# Shaping a nanobody against an ASCH domain-containing protein

The target is an ASCH domain-containing protein from Nitrososphaerota. All structures and binding effects here are computed predictions, not experimental findings.

Target sequence: MLKCLSLRQPYAELVVDGRKIIETRRWNTNFRGKFLIHASKAIDKQSATLLNIDCSKLTKGAVMGLAFLYDVKKYTSKEDFLADKDKHFSINFSAPKYGFLLKGAKKLNKPIPMLGQLGFFDVYHPTFIYC

Starting nanobody: QVQLQESGGGLVQAGGSLRVSCAASGRTSGIAAYAWFRQAPGKEREFLAAMLFDLLTYYGDSVRGRFTISRDYAKNSVDLQLDGLRPEDTAVYYCAAQRGSSSGSRGGGLVYWGQGTQVTVSS

The two are predicted to dock like this:
């Protein structure tokens, strides 16, 4: 099974473009490896405005790429968090905050419509491969 | 709602090459995986290759290093390049497609099959 993580736009686009290399969450994970990037139907309007991104052209409600989670760091202060601002594209810090360190981002040529779920969720298991 | 049409089969000499193509039409936006299988008379269907989310590729042990799966976005096809062909590669080659699902281990959703294309490798 493939793991998937849902992100609001414009953050999903920034990840699959390789610009956002840290995904921030209020929760930790032991998961490491490849996972799919799902763009939720929700838009972070504050972030879109600050980044001057027109989200009307961005993918919503679909799997749009993949990345590789290789480590997780814990941010213990606002100073530590803002030192990575160019990597996570966020201005809001509230403890606890974890940074999921990403590499190997790739964007699909054609998004695959799909409903998202909270946290890392399981998507498509290629069961016909094991027949 | 999804139609798959294989093409590119035929007769080829041992050591030769062919490219088989799987053209997908209909409601293809939800397809998360494409795969190639083959079946020779009297044998079970054999997995050859798969491409998941247009990015992740997998190969069966018997064909690793000889066959290459690829995506042709201009033709909206999933192709299998067959190199170093041997008489034992003679079979009907089938394309399959599966819809994506966020239901975990319930499988990927509905599977669609093509009609197949005959590949015959002569000595």
């Amino acid at each position: 099974m493939l793991k998937c993580l849902s992100l609001r736009q414009p953050y999903a686009e920034l990840v699959v473009d390789g610009r956002k290399i840290i995904e921030t969450r209020r929760w930790n994970t032991n998961f490491r490896g490849k996972f799919l990037i799902h763009a939720s139907k929700a838009i972070d309007k504050q972030s879109a405005t600050l980044l001057n991104i027109d989200c009307s052209k961005l993918t919503k409600g679909a799997v749009m790429g993949l990345a590789f989670l290789y480590d997780v760091k814990k941010y213990t202060s606002k100073e530590d968090f803002l030192a990575d601002k160019d990597k996570h594209f966020s201005i809001n810090f509230s403890a606890p905050k974890y940074g999921f360190l990403l590499k190997g981002a790739k964007k699909l040529n054609k998004p695959i419509p799909m409903l998202g779920q909270l946290g890392f969720f399981d998507v498509y298991h290629p069961t016909f491969i094991y027949c | 709602q999804v139609q798959l049409q294989e093409s590119g089969g035929g007769l080829v000499q041992a050591g030769g090459s062919l490219r088989v193509s799987c053209a997908a039409s209909g409601r293809t936006s939800g397809i998360a995986a494409y795969a190639w299988f083959r079946q020779a008379p009297g044998k079970e269907r054999e997995f050859l290759a798969a491409m998941l989310f247009d990015l992740l590729t997998y190969y069966g042990d018997s064909v690793r290093g000889r066959f290459t799966i690829s995506r042709d976005y201009a033709k909206n096809s999933v192709d299998l390049q067959l190199d170093g062909l041997r008489p034992e590669d003679t079979a009907v080659y089938y394309c399959a497609a599966q819809r994506g699902s966020s239901s975990g281990s319930r499988g990927g959703g509905l599977v669609y099959w093509g009609q197949g294309t005959q590949v015959t490798v002569s000595s």

Numbering runs sequentially along each chain, without an antibody scheme.

The binder starts on a largely hydrophobic surface. In CDR2, Phe53 nestles among the target's Leu2, Leu36, Val63, Ile112, Met114 and Val123, with binder Leu55 and Leu56 nearby. Binder Ala35, Phe37, Phe47 and Ala50 cover the target's helical Phe128 and Ile129. CDR3 follows the target loop containing Phe121 and Tyr124.

## 1. Ile31Trp/Ser102Trp

Problem: Ile31 in CDR1 grazes target Ile112, and Ser102 in CDR3 rests against target Phe121. How does predicted binding shift, if at all, with Ile31Trp/Ser102Trp?

Solution: It shifts downward, and the starting design stays. The variant has no reliable placement on the target. Either tryptophan may be too bulky.

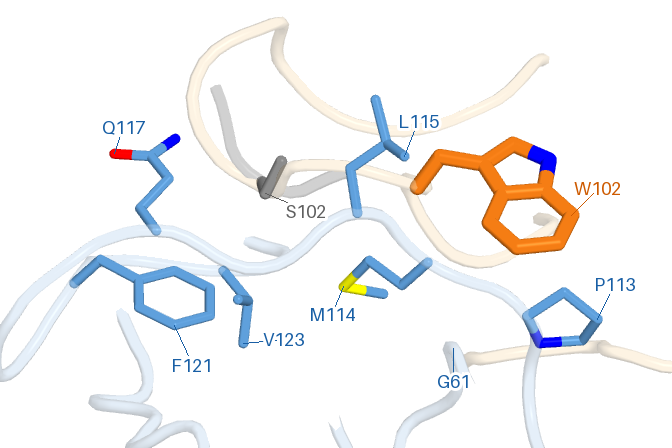
Ser102Trp, overlaid on the earlier design's pose near target Met114, Gln117 and Phe121, with the old side chain gray, the new one orange and target residues blue. In every panel, a dashed line is a polar contact in that particular model; some don't hold up in repeat predictions, and the text doesn't count them.

## 2. Ala32Gly/Gly104Asn

Problem: Ala32 in CDR1 brushes target Ile112, while Gly104 in CDR3 has no lasting contact. Is predicted binding weaker or stronger with Ala32Gly/Gly104Asn?

Solution: Neither, so the starting design remains. Gly32 still brushes Ile112, and Asn104 gains a backbone hydrogen bond with target Tyr124. That bond may merely replace one to water.

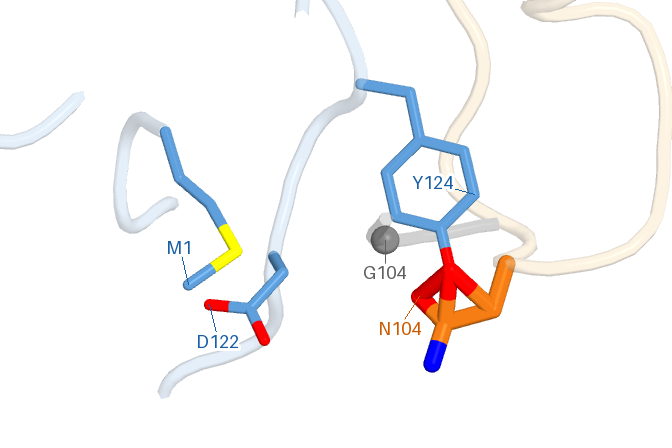
Gly104Asn with target Met1, Asp122 and Tyr124.

## 3. Ala32Gly/Ser101Gln

Problem: Ala32 lightly meets target Ile112, and Ser101 in CDR3 hydrogen-bonds to target Tyr124, backbone to backbone. Would you expect Ala32Gly/Ser101Gln to destabilise the complex?

Solution: No, the complex is likely stabilised, and this becomes the best design so far. Gly32 has no steady contact, Gln101 lies against target Met114 and Leu115, and binder Leu55 picks up target Gly65. Glutamine's longer side chain plausibly covers more surface, though neither substitution is tested alone.

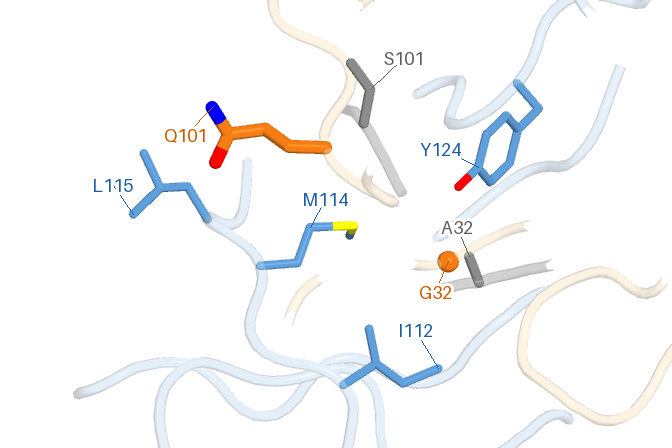
Ser101Gln and Ala32Gly with target Ile112, Met114, Leu115 and Tyr124.

## 4. Phe53Tyr/Leu56Phe

Problem: Phe53 occupies the hydrophobic pocket around target Leu36 and Val63, and Leu56 touches target Leu2 and Leu66. In what direction, if any, would Phe53Tyr/Leu56Phe move predicted binding?

Solution: Sharply downward, so design 3 stays. No convincing pose emerges. The pocket may offer tyrosine's hydroxyl no partner, or Phe56 may crowd its neighbours.

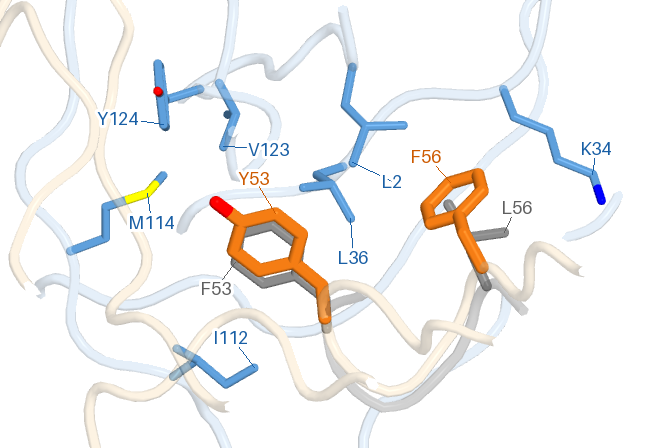
Phe53Tyr and Leu56Phe with target Leu2, Lys34, Leu36 and Val123.

## 5. Leu52Ala/Phe53Tyr

Problem: Leu52 in CDR2 skims target Leu2, beside the pocket holding binder Phe53. Is the Leu52Ala/Phe53Tyr variant predicted to bind less well than the best design so far?

Solution: Yes, much weaker binding is predicted, and both substitutions are dropped. The pose is again uncertain. Tyr53 is shared with design 4, making it the suspect, although shortening Leu52 could also unsettle CDR2.

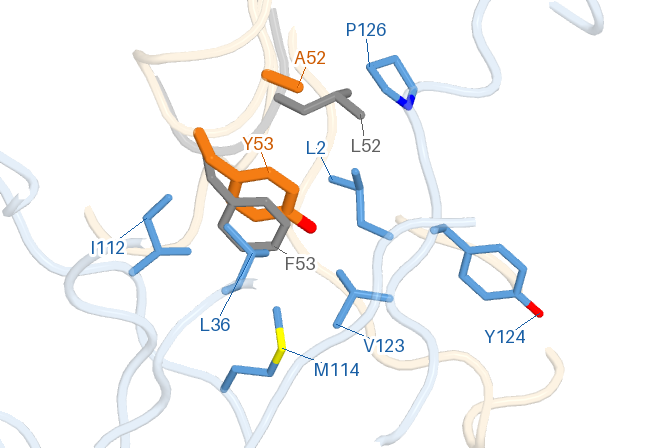
Phe53Tyr and Leu52Ala with target Leu2, Leu36, Ile112 and Val123.

## 6. Phe53Asp/Gly100Pro

Problem: Phe53 fills its pocket, while Gly100 in CDR3 just reaches target Met114, Val123 and Tyr124. What's the verdict on Phe53Asp/Gly100Pro?

Solution: Very unfavourable, with far weaker predicted binding and no dependable pose. Design 3 stands. Burying a charge among hydrophobic side chains is probably costly, and proline may distort CDR3.

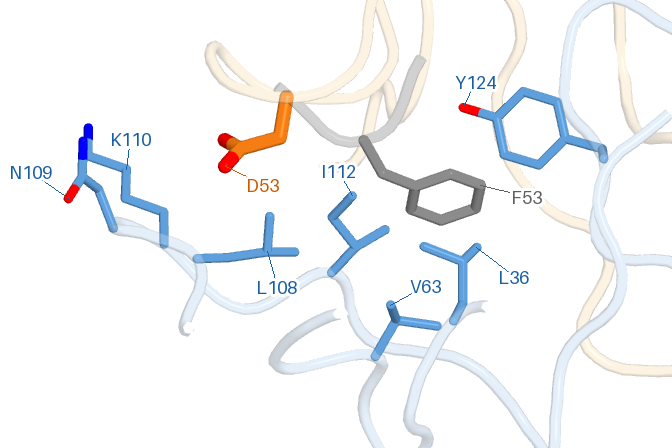
Phe53Asp with target Leu36, Val63, Leu108 and Ile112.

## 7. Leu52Phe/Gln101Leu

Problem: Leu52 grazes target Leu2, and Gln101 leans on target Met114 and Leu115. Can you tell how predicted binding shifts with Leu52Phe/Gln101Leu?

Solution: It shifts far downward, leaving design 3 in place. The binder cannot be positioned with confidence, so contacts offer no explanation. Extra hydrophobicity alone seems insufficient here.

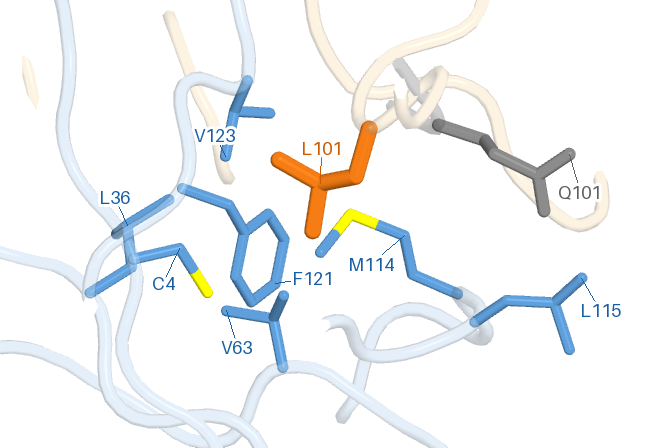
Gln101Leu, overlaid on the earlier design's pose, with target Met114, Leu115, Phe121 and Val123.

## 8. Ser102Gly

Problem: In the best design so far, Ser102 only brushes target Gln117 and Asp122. Weaker or stronger: the binder with Ser102Gly?

Solution: Weaker, by prediction, so serine stays. Gly102 has no steady contact. Binder Ala33 gains target Phe128, but binder Leu56 loses target Leu66. Glycine probably loosens CDR3, raising the cost of ordering it upon binding.

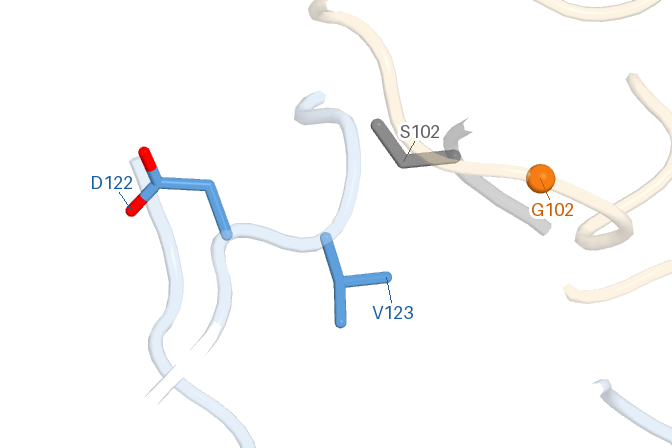
Ser102Gly with target Asp122 and Val123.

## 9. Phe53Met/Ala96Leu/Gly100Val

Problem: Phe53 sits in the pocket. In CDR3, Ala96 skims target Phe128, and Gly100 skims target Met114, Val123 and Tyr124. Would you expect Phe53Met/Ala96Leu/Gly100Val to destabilise the complex?

Solution: Yes, it is likely destabilised, and design 3 remains. No trustworthy pose results. Flexible methionine may fill the pocket less well than a flat ring, or the larger CDR3 residues may not fit.

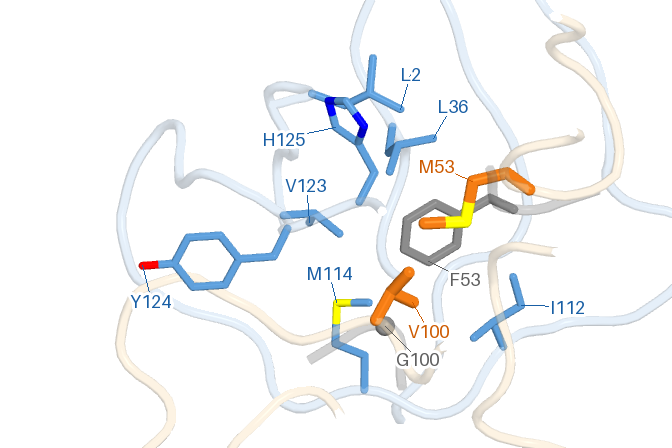
Phe53Met and Gly100Val with target Leu36, Met114, Val123 and Tyr124.

## 10. Gly32Leu/Ser102His

Problem: Gly32 has no lasting contact, and Ser102 lightly touches target Gln117 and Asp122. Which way, if any, would Gly32Leu/Ser102His move predicted binding?

Solution: Steeply downward, so neither is kept. The binding arrangement is uncertain. As in design 1, larger side chains enter both CDR1 and position 102, and either could cause crowding.

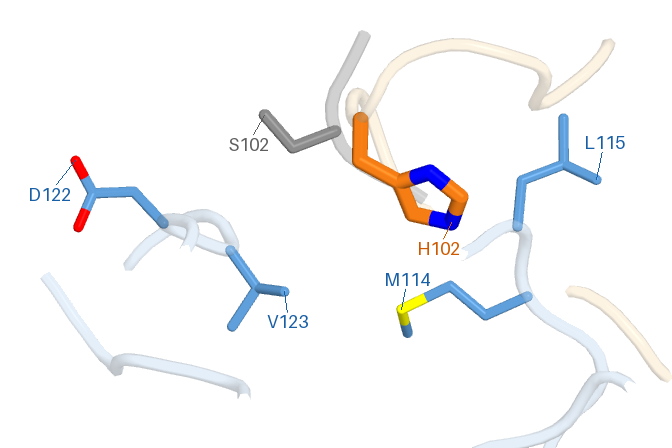
Ser102His with target Met114, Leu115, Asp122 and Val123.

## 11. Ser102Pro

Problem: Ser102 still makes only glancing contact with target Gln117 and Asp122. Is weaker binding predicted for Ser102Pro?

Solution: No, much better binding is predicted, and this becomes the best design so far. Pro102 settles against target Gln117 and Phe121. Its compact ring likely adds nonpolar contact while stiffening the loop, which also fits the predicted loss with flexible glycine.

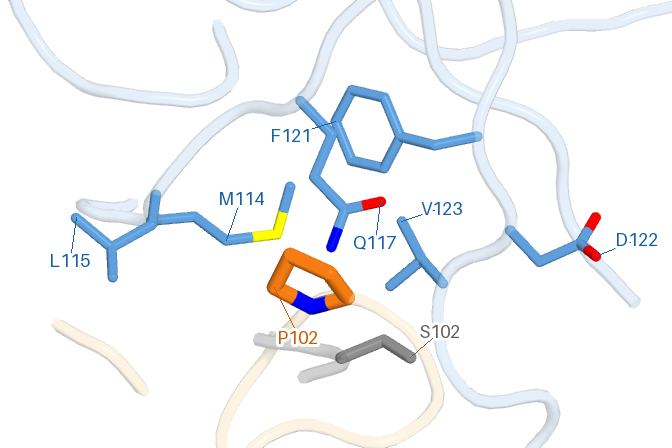
Ser102Pro with target Met114, Gln117, Phe121 and Asp122.

## 12. Leu55Val/Pro102Ser/Gly104Ser

Problem: Leu55 contacts target Gly65, Leu66 and Leu108, Pro102 contacts target Gln117 and Phe121, and Gly104 has no steady partner. What's the verdict on Leu55Val/Pro102Ser/Gly104Ser?

Solution: Strongly unfavourable, with much weaker predicted binding. Design 11 stays. Val55 misses Gly65, Ser102 only grazes the target, and Ser104 finds no partner. Binder Leu56 trades target Leu66 for Lys34, and binder Gln101 loses a backbone hydrogen bond to target Tyr124 present in design 11. Removing the proline probably explains much of the loss, given its effect alone.

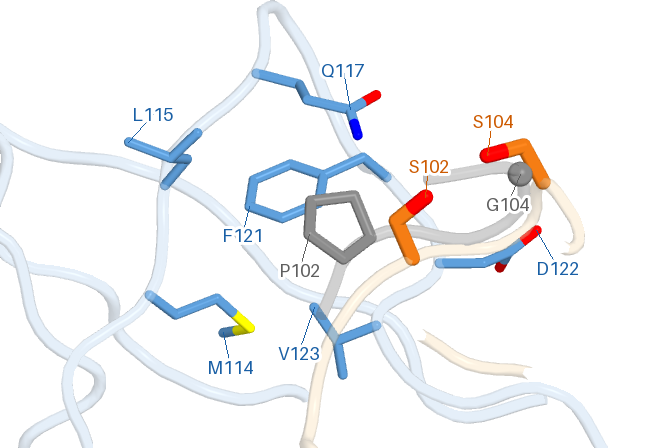
Pro102Ser and Gly104Ser with target Gln117, Phe121, Asp122 and Val123.

## 13. Gln98Trp/Gly100Ala/Gly107Ser

Problem: In CDR3, Gln98 skims the target from Tyr124 to Phe128, Gly100 brushes target Pro113 and Met114, and Gly107 has no stable contact. How does predicted binding shift with Gln98Trp/Gly100Ala/Gly107Ser?

Solution: It shifts upward, and all three join the best design so far. Trp98 lies against target Tyr124, Pro126 and Phe128, and Ala100 meets target Met114. Ser107 makes no steady contact, while binder Ser103 gains a hydrogen bond to the Tyr124 backbone. Tryptophan's broad face plausibly suits these rings, and replacing glycines may steady the loop, but the contributions cannot be separated.

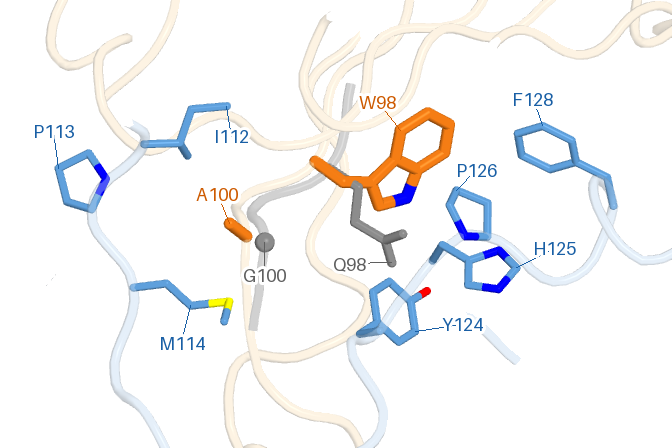
Gln98Trp and Gly100Ala with target Met114, Tyr124, Pro126 and Phe128.

## 14. Trp98Gln/Gln101Phe

Problem: Trp98 covers target Tyr124, Pro126 and Phe128, and Gln101 pairs its backbone with that of Tyr124. Is predicted binding weaker or stronger with Trp98Gln/Gln101Phe?

Solution: Weaker, so design 13 stays. Gln98 keeps Tyr124 and Phe128 and adds a backbone hydrogen bond with Tyr124, but loses Pro126. Phe101 retains the backbone pairing. Binder Ser103 switches its hydrogen bond from the backbone of Tyr124 to that of target Asp122, and binder Leu52 gains target Leu2. Lost aromatic packing is a plausible cause, though Phe101 may contribute.

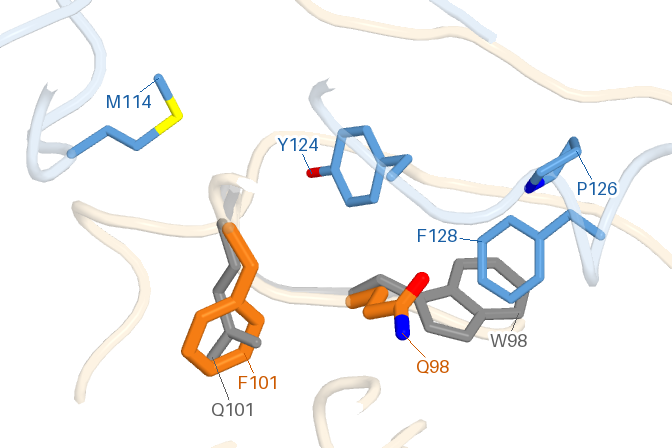
Trp98Gln and Gln101Phe with target Met114, Tyr124, Pro126 and Phe128.

## 15. Ser29Lys

Problem: Ser29 in CDR1 rests on target Pro113. Would you expect Ser29Lys to destabilise the complex?

Solution: No, stability likely stays about the same, and serine is retained. Lys29 only grazes target Pro111, Ile112 and Pro113, suggesting a tolerant position at the interface's edge.

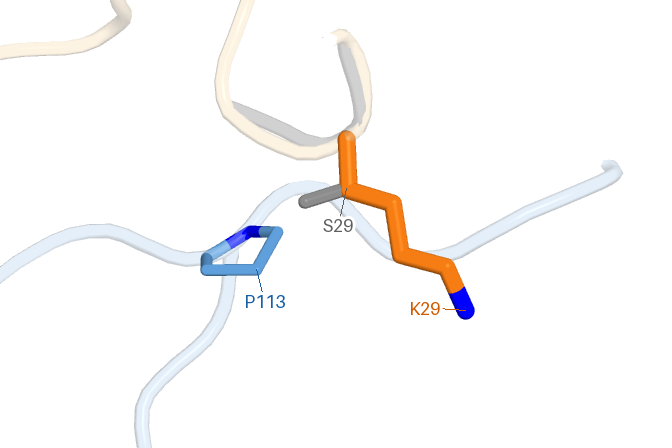
Ser29Lys with target Pro113.

## What this target wants

Design 13 is the best overall, carrying Ala32Gly/Gln98Trp/Gly100Ala/Ser101Gln/Ser102Pro/Gly107Ser. It is predicted to bind far better than the start, with a confidently modelled interface.

Final nanobody: QVQLQESGGGLVQAGGSLRVSCAASGRTSGIGAYAWFRQAPGKEREFLAAMLFDLLTYYGDSVRGRFTISRDYAKNSVDLQLDGLRPEDTAVYYCAAWRAQPSGSRSGGLVYWGQGTQVTVSS

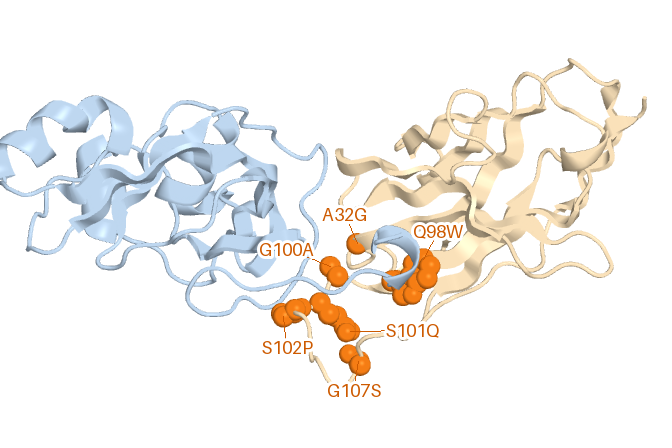
The final complex, with the target pale blue, the binder pale orange and side chains that differ from the start as orange spheres.

The predictions favor keeping binder Phe53 in the pocket lined by target Leu2, Leu36, Val63, Ile112 and Val123, flanked by binder Leu55 and Leu56. The best design also keeps the binder's hydrophobic cover over target Phe128 and Ile129, including Phe37, Phe47, Leu52 and Tyr58.

In CDR3, the clearest preference is a compact, rigid proline at 102, against target Met114, Gln117 and Phe121. With less certainty, the predictions favor a broad aromatic at 98, a small alanine at 100 and glutamine at 101. Binder Gln101 and Ser103 hydrogen-bond to the target backbone at Tyr124, and Ser103 also at Asp122.

The predictions discourage glycine or a return to serine at 102. They also caution against replacing Phe53, especially with polar or charged residues, and against bulky residues at 31, 32 or 102, although those substitutions appear only alongside others.